# Fitting a helical minibinder to an AA1-like domain

A surface rich in glycine, serine and proline poses a chemical problem: it offers few large side chains to grip, and much of what it exposes is polar backbone. The target here, an AA1-like domain-containing protein from Hypocreales, presented such a site, built from two loops and the strands beside them.

Target sequence: MRTAVYTTLLAAITGYAAAGGEETITVSDLSIHKQGSPVGLKIESVKFKVTGADADNLECSGTNVAFPTPDDILPCGKSDYSWTLWAGEEGEEFRIMVYHDVGDSHADLRGWHDIPTVCDNSHGSGPADEICTQDKPVTWKIDGPVGSSPDL

Starting minibinder, 93 residues: SLEGYTPGLQELIRLYRRLIRILKKNGFSKDYIKMYERAVRNNPQRLVELLDVAFREEREEFKKRGMGKLLEELKKEFEKLKKEVLAERAAAQ

Backbone model:
Amino acid sequence: MRTAVYTTLLAAITGYAAAGGEETITVSDLSIHKQGSPVGLKIESVKFKVTGADADNLECSGTNVAFPTPDDILPCGKSDYSWTLWAGEEGEEFRIMVYHDVGDSHADLRGWHDIPTVCDNSHGSGPADEICTQDKPVTWKIDGPVGSSPDL
Amino acid sequence: SLEGYTPGLQELIRLYRRLIRILKKNGFSKDYIKMYERAVRNNPQRLVELLDVAFREEREEFKKRGMGKLLEELKKEFEKLKKEVLAERAAAQ
């Protein structure tokens, strides 16, 4: 029992702390509060969870989020994960890019995926006040290095 | 189709669709119009509450576009239909 506990802890630390190059992540429970206006959209809030090498249902959130392109990279709490929101392509409204700083500033992992959502205003204050939610988790690989994605 | 709705609610849905058509003809953003369309499709039983908000929130934009009088006319029709729909809800209890 003691040996199994220590072995598990060491394997988790060495396996993830030493892993570079790529990581498989899952984004779940995305919830976006958006408000429409005559001229466009305003994203009041974004919330989702990240599971990956150093995270287990880690909360990521932000308020007054720039859209359709980000103006800043937003944190997932005090973790080494961060994120940006983008307009999606080809039928999906939202794209999430996730960043993971694994201790090598030139090899930070990053990658994006479009996240399908369903929007509803049953809980909103008016017709242009919607909550968009993710139905199923989305899993993809994030990787380094530089040049495959925008700096943001 | 409007077949499952009370007469008052049917008329309120028609007013809401007319409002959407006005938004489309006057260059409101496509995303905004899609949100309005989704609201009536998914939540027709909330139309009284949705239109209360819509008339309040659209007042300034309609005034900026020279459409304030049109909005006030639509609001008068809405207030009449609101009373009818609320009476229908009370009768269904």

All structures and outcomes below came from a prediction model rather than from measurement, and real binding may differ. Each step was compared with the parent sequence, meaning the best design up to that point.

In the starting model, the binder's second helix lay across both halves of the site. The binder loop before it met the target's Ser37, Pro38 and Val39, while the third helix covered the target's Gly126 and Pro127 and reached back to Pro38.

## Step 1: Tyr36Phe, Arg38Trp and Leu50Tyr

With Tyr36Phe, Arg38Trp and Leu50Tyr together, predicted binding was much weaker. Binder Tyr36, in helix 2, and Leu50, in helix 3, had both rested against target Pro127, while binder Arg38 had formed a salt bridge with target Glu130. The variant could not be placed reliably, so its contacts were unknown. Removing the charge may have mattered, but no edit could be blamed individually.

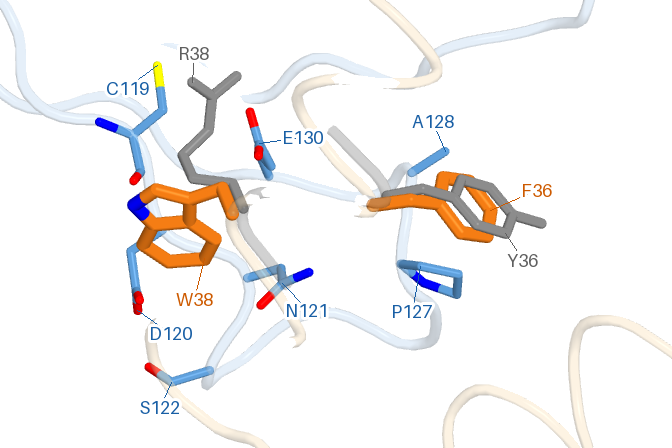
Arg38Trp and Tyr36Phe overlaid on the parent pose near target Cys119, Pro127 and Glu130, with old side chains in gray, new ones in orange and target residues in blue. Only one of the repeated predictions is pictured each time, with dashes for its possible hydrogen bonds; the text goes by what most predictions agree on, which may be fewer bonds.

## Step 2: Arg38Lys

Arg38Lys alone sent computed binding sharply down. From helix 2, the arginine had paired with target Glu130 and touched Cys119, despite the nearby positive charge of target Lys34. Lysine kept the charge but gave no dependable complex, suggesting that arginine's reach or its broad, flat guanidinium group also mattered.

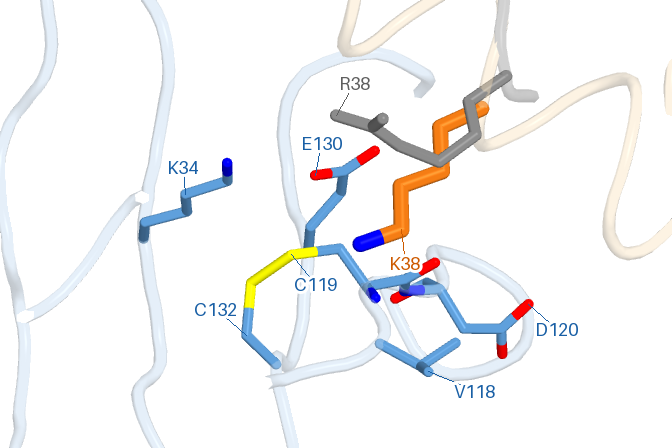
Arg38Lys overlaid on the parent pose beside target Lys34, Cys119 and Glu130.

## Step 3: Tyr32Gln, Met35His and Glu61Lys

The variant carrying Tyr32Gln, Met35His and Glu61Lys was expected to be a far weaker binder. Tyr32 and Met35, in binder helix 2, had each bridged target Gly36 and Ala128, and Glu61 in helix 3 had met target Pro38. Two largely nonpolar side chains became more polar and a charge was reversed. The resulting arrangement was uncertain, and these effects could not be separated.

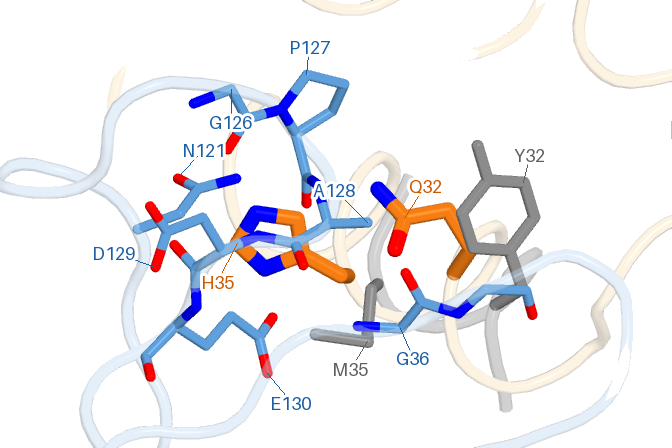
Met35His and Tyr32Gln superimposed on the parent pose among target Gly36, Ser37, Ala128 and Glu130.

## Step 4: Ala54Phe

Predicted binding became much weaker with Ala54Phe. The alanine's methyl group, on helix 3, had sat directly against target Pro127. The model found no convincing fit for the variant, plausibly because a phenyl ring needed more room than this close approach allowed.

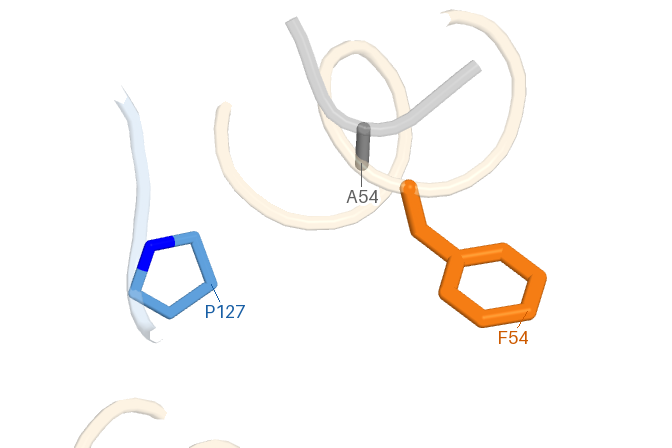
Ala54Phe beside target Pro127.

## Step 5: Ala39Arg, Leu50Ile and Arg65His

Combining Ala39Arg, Leu50Ile and Arg65His drove computed binding far down. Binder Ala39 and Leu50 had contacted target Pro127 from neighbouring helices, whereas Arg65, late in helix 3, had only grazed target Pro38. Crowding by the new arginine was one possible cause, but with three edits and no trustworthy placement it remained a guess.

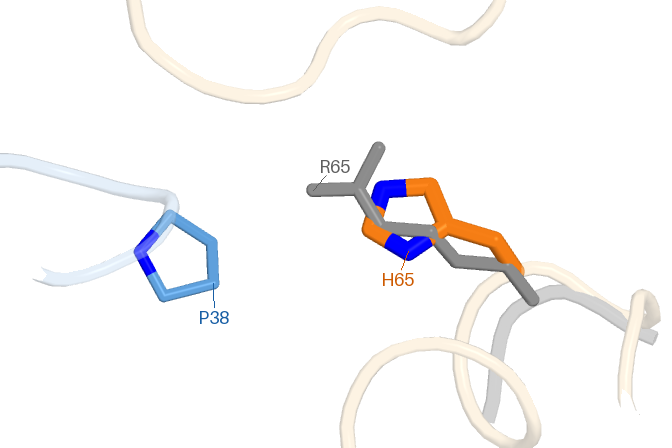
Arg65His overlaid on the parent pose near target Pro38.

## Step 6: Met35Asn

Met35Asn was expected to make a weaker binder. The methionine had stretched from helix 2 across target Lys34, Gln35, Gly36, Ala128 and Glu130. Asparagine is shorter and polar, and probably could not cover that patch, although the model did not settle where it would lie.

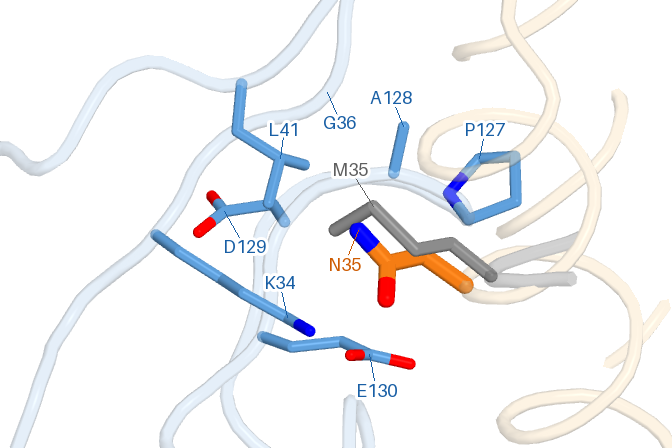
Met35Asn superimposed on the parent pose near target Lys34, Gly36, Ala128 and Glu130.

## Step 7: Leu50Val

After Leu50Val, computed binding went down steeply. Leucine had reached from helix 3 to target Gly126 and Pro127, and with valine the binder had no well-defined position. A shorter, purely nonpolar side chain that branches next to the backbone may have given up that packing without offering anything in return.

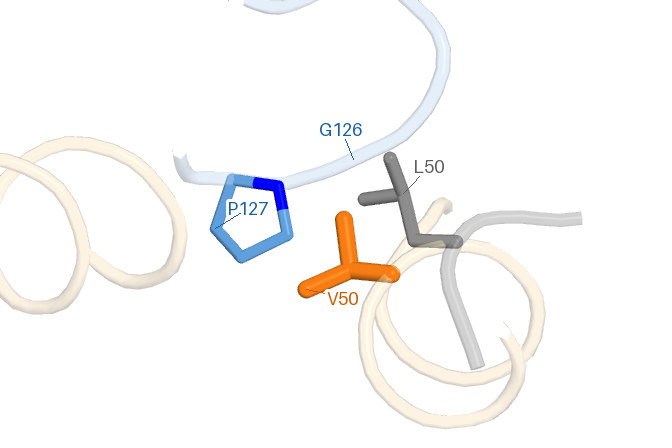
Leu50Val next to target Gly126 and Pro127.

## Step 8: Ser29Met

Ser29Met left predicted binding much weaker. In the binder loop before helix 2, serine had hydrogen-bonded to the backbone of target Ser37, made a backbone-to-backbone bond with Pro38 and touched Val39. No reliable contacts could be assigned to methionine, which lacks the hydroxyl and was perhaps too large for the place where these loops met.

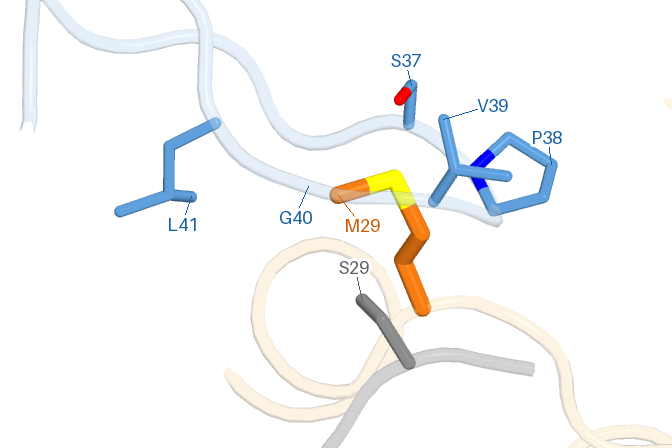
Ser29Met overlaid on the parent pose along target Ser37 to Leu41.

## Step 9: Met35Gln

With Met35Gln, the design was expected to be a much weaker binder. Glutamine is nearly as long as the methionine that had lain over target Gly36 and Ala128, yet the complex became uncertain. Taken with the asparagine result, this suggested that binder position 35 needed nonpolar character and that length alone was not enough.

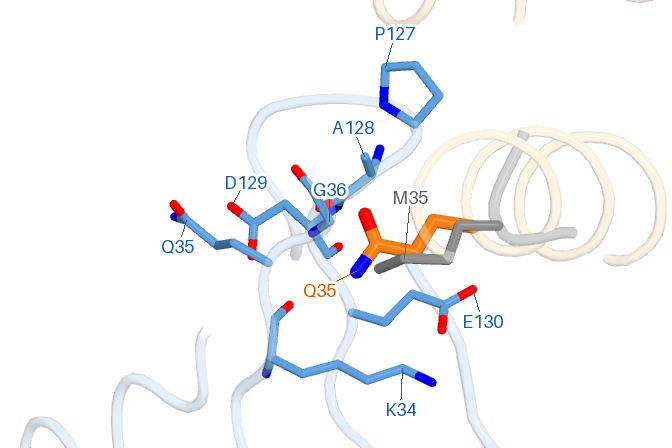
Met35Gln laid onto the parent pose near target Lys34, Gln35, Gly36, Ala128 and Glu130.

## Step 10: Gly27Gln, Met35Val and Ala39Thr

Gly27Gln, Met35Val and Ala39Thr together brought computed binding a long way down. Gly27, in a binder loop, had only brushed target Pro38, while binder Met35 had covered the target strands and Ala39 had met target Pro127. Valine and threonine both branch near the backbone, which helices tend to disfavor, but no clear pose emerged to test that idea. The starting design remained the parent sequence.

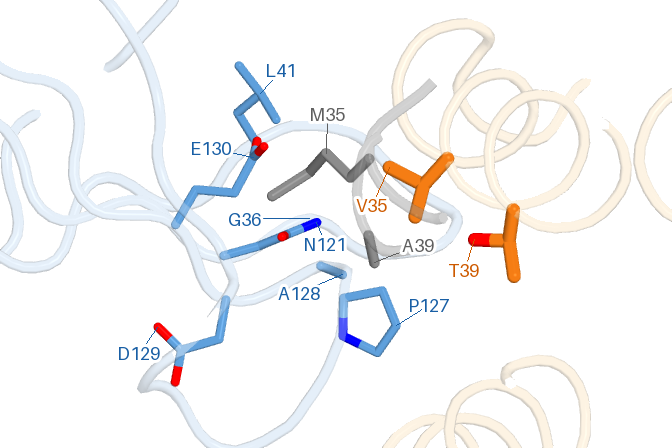
Met35Val and Ala39Thr facing target Gly36, Pro127, Ala128 and Glu130.

## Step 11: Leu50Asp

With Leu50Asp, predicted binding was much stronger. On helix 3, aspartate kept leucine's contact with target Pro127 but not with Gly126. Farther along that helix, Glu58 gained a contact with target Pro38, and Glu61 with target Val39. Meanwhile, binder Tyr32 lost target Gly36, binder Met35 lost target Gln35, and binder Asn43 lost its hydrogen bond to target Asn121.

These contacts did not readily explain so large a gain. A polar residue may have suited the exposed target loop, or let the binder settle differently. Leu50Asp was carried forward into the new parent sequence.

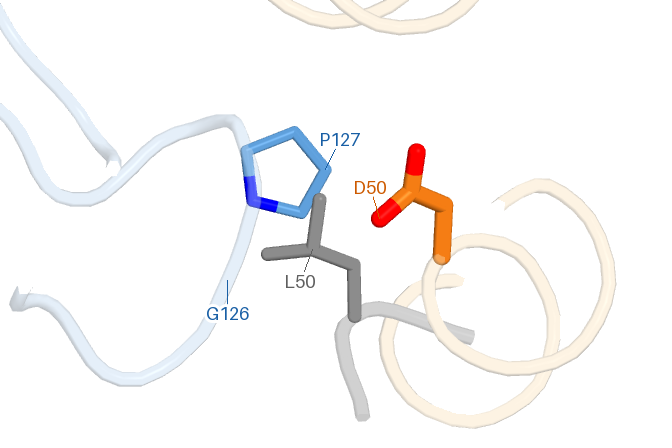
Leu50Asp next to target Gly126 and Pro127.

## Step 12: Tyr32Pro

Computed binding went down with Tyr32Pro. The tyrosine in helix 2 had spanned target Ser37, Pro38 and Ala128, whereas proline reached only Ser37. Binder Phe28 also came away from target Pro38, and binder Ser29 lost its backbone bond to that proline and its contact with target Val39.

New contacts joined binder Ser29, Arg38 and Asn43 to target Pro38, Cys119 and Asn121, respectively. They apparently did not make up for the ring's broad coverage, and tyrosine was kept.

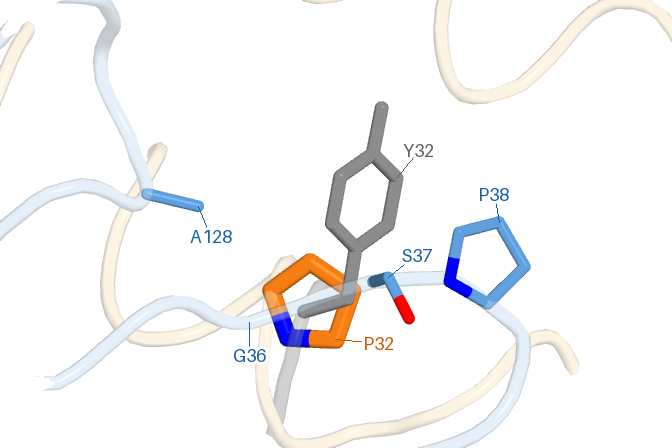
Tyr32Pro beside target Gly36, Ser37, Pro38 and Ala128.

## Step 13: Ala92Gln

Ala92Gln left predicted binding essentially unchanged. Neither side chain, near the end of helix 4, made a lasting contact with the target, which probably explained the lack of effect. The edit was not carried forward.

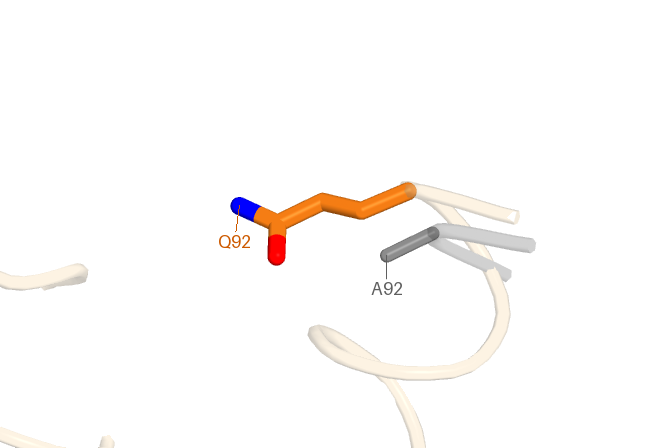
Ala92Gln, with no target residue close enough to be drawn.

## Step 14: Ser29Leu

The Ser29Leu variant was expected to be a far weaker binder. Leucine preserved the binder loop's backbone bond to target Pro38, but lay against target Gly40 and Leu41 instead of Val39. Binder Tyr32 and Arg38 also picked up target Gly36 and Cys119, respectively, so the contacts alone did not account for the drop. As with methionine, the likeliest reading was that a bulky nonpolar residue fitted this loop poorly. Serine stayed.

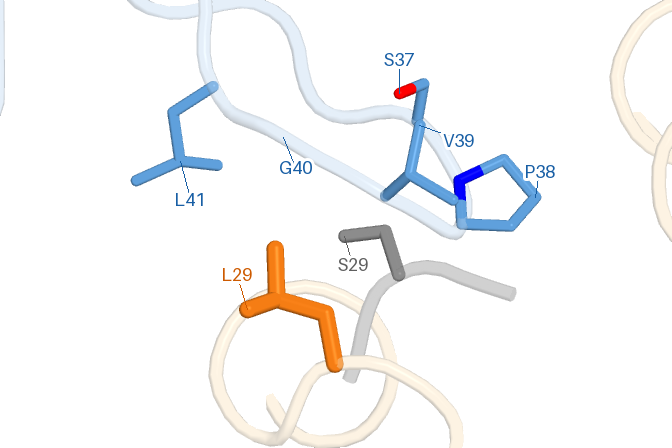
Ser29Leu along target Ser37 to Leu41.

## Step 15: Ala39His, Glu58Asn and Arg65Phe

After Ala39His, Glu58Asn and Arg65Phe, predicted binding was far weaker. Binder Ala39 had touched target Pro127, while in helix 3 Glu58 had met target Pro38 and Arg65 had skimmed target Val39. The variant had no dependable placement and was set aside. Each larger replacement for Ala39 had accompanied a loss, hinting at tight space, though none was tested alone.

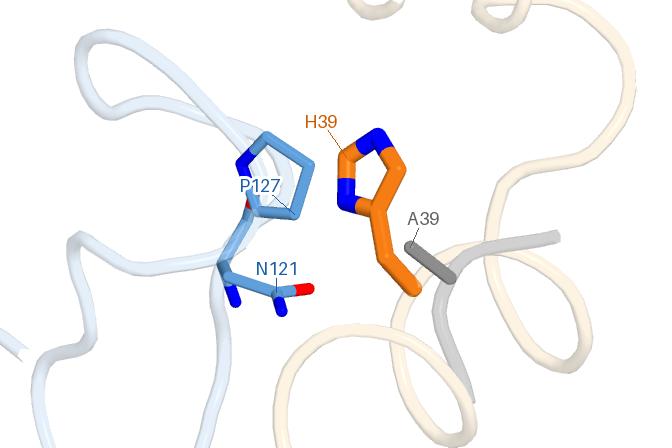
Ala39His near target Asn121 and Pro127.

## Step 16: Asp50Trp, Lys63Glu and Ala87Lys

With Asp50Trp, Lys63Glu and Ala87Lys, computed binding went up. Where aspartate had touched only target Pro127, tryptophan lay against Asn121, Gly126 and Pro127 and hydrogen-bonded to the backbone of Gly124. Binder Asn43 regained its bond to target Asn121 and touched Ser122, and binder Tyr32 recovered target Gly36, although binder Val53 lost target Gly126.

An indole combines a flat face with a hydrogen-bond donor, a plausible match for exposed backbone. Binder positions 63 and 87, in helices 3 and 4, had no steady target contact before or after, but the three edits were not separated, so the gain belonged to the set. All three were kept.

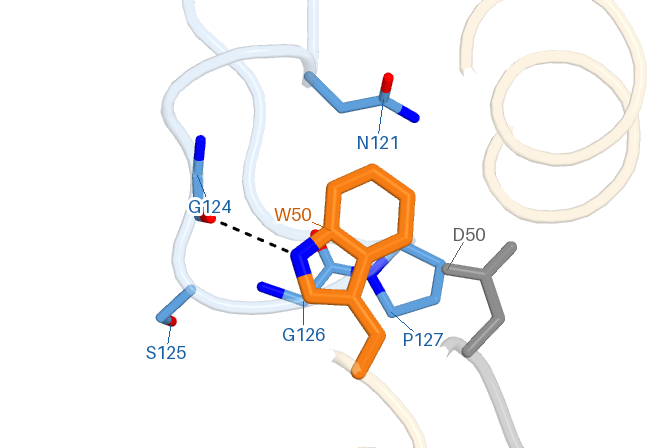
Asp50Trp beside target Asn121, Gly124, Ser125, Gly126 and Pro127.

## What this target wants from a binder

The best design came from step 16 and was expected to be a much stronger binder than the start, from which it differed by Leu50Trp, Lys63Glu and Ala87Lys.

Final sequence: SLEGYTPGLQELIRLYRRLIRILKKNGFSKDYIKMYERAVRNNPQRLVEWLDVAFREEREEFEKRGMGKLLEELKKEFEKLKKEVLKERAAAQ

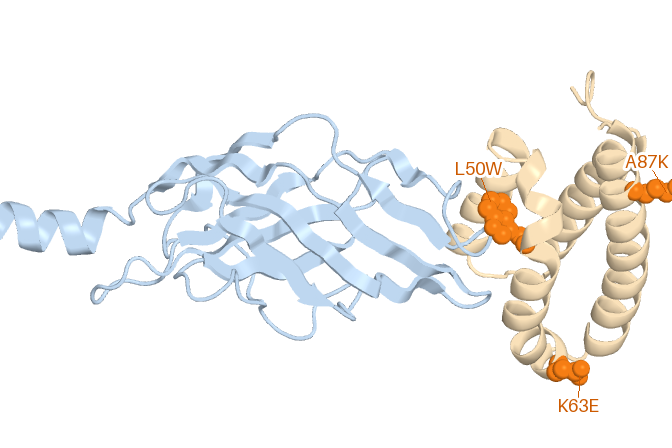
The final complex, with the target in pale blue, the binder in pale orange and the side chains that differ from the start as orange spheres.

The predictions favored a binder that held both target loops and covered the strands between them. Around target Pro127, that meant Tyr36, a small Ala39 and Trp50 on the binder, with Asn43 and Arg46 supplying hydrogen bonds to the same target loop. Position 50 appeared to favor a side chain with some polar character: aspartate ranked well above leucine, and the best design used tryptophan to combine packing with a backbone bond. Tyrosine was tried there only within a losing combination.

Across the strands, the favored binder residues were aromatic Tyr32, long and nonpolar Met35, and Arg38, which paired with target Glu130. At target Pro38 and Val39, the model preferred a small, polar Ser29, supported by binder Phe28 and Glu61.

The predictions argued against bulk at binder positions 29 and 54, and less certainly at 39. They also disfavored proline at 32, polar amides at 35, lysine at 38 and valine at 50, so even chemically conservative edits could be costly at this site.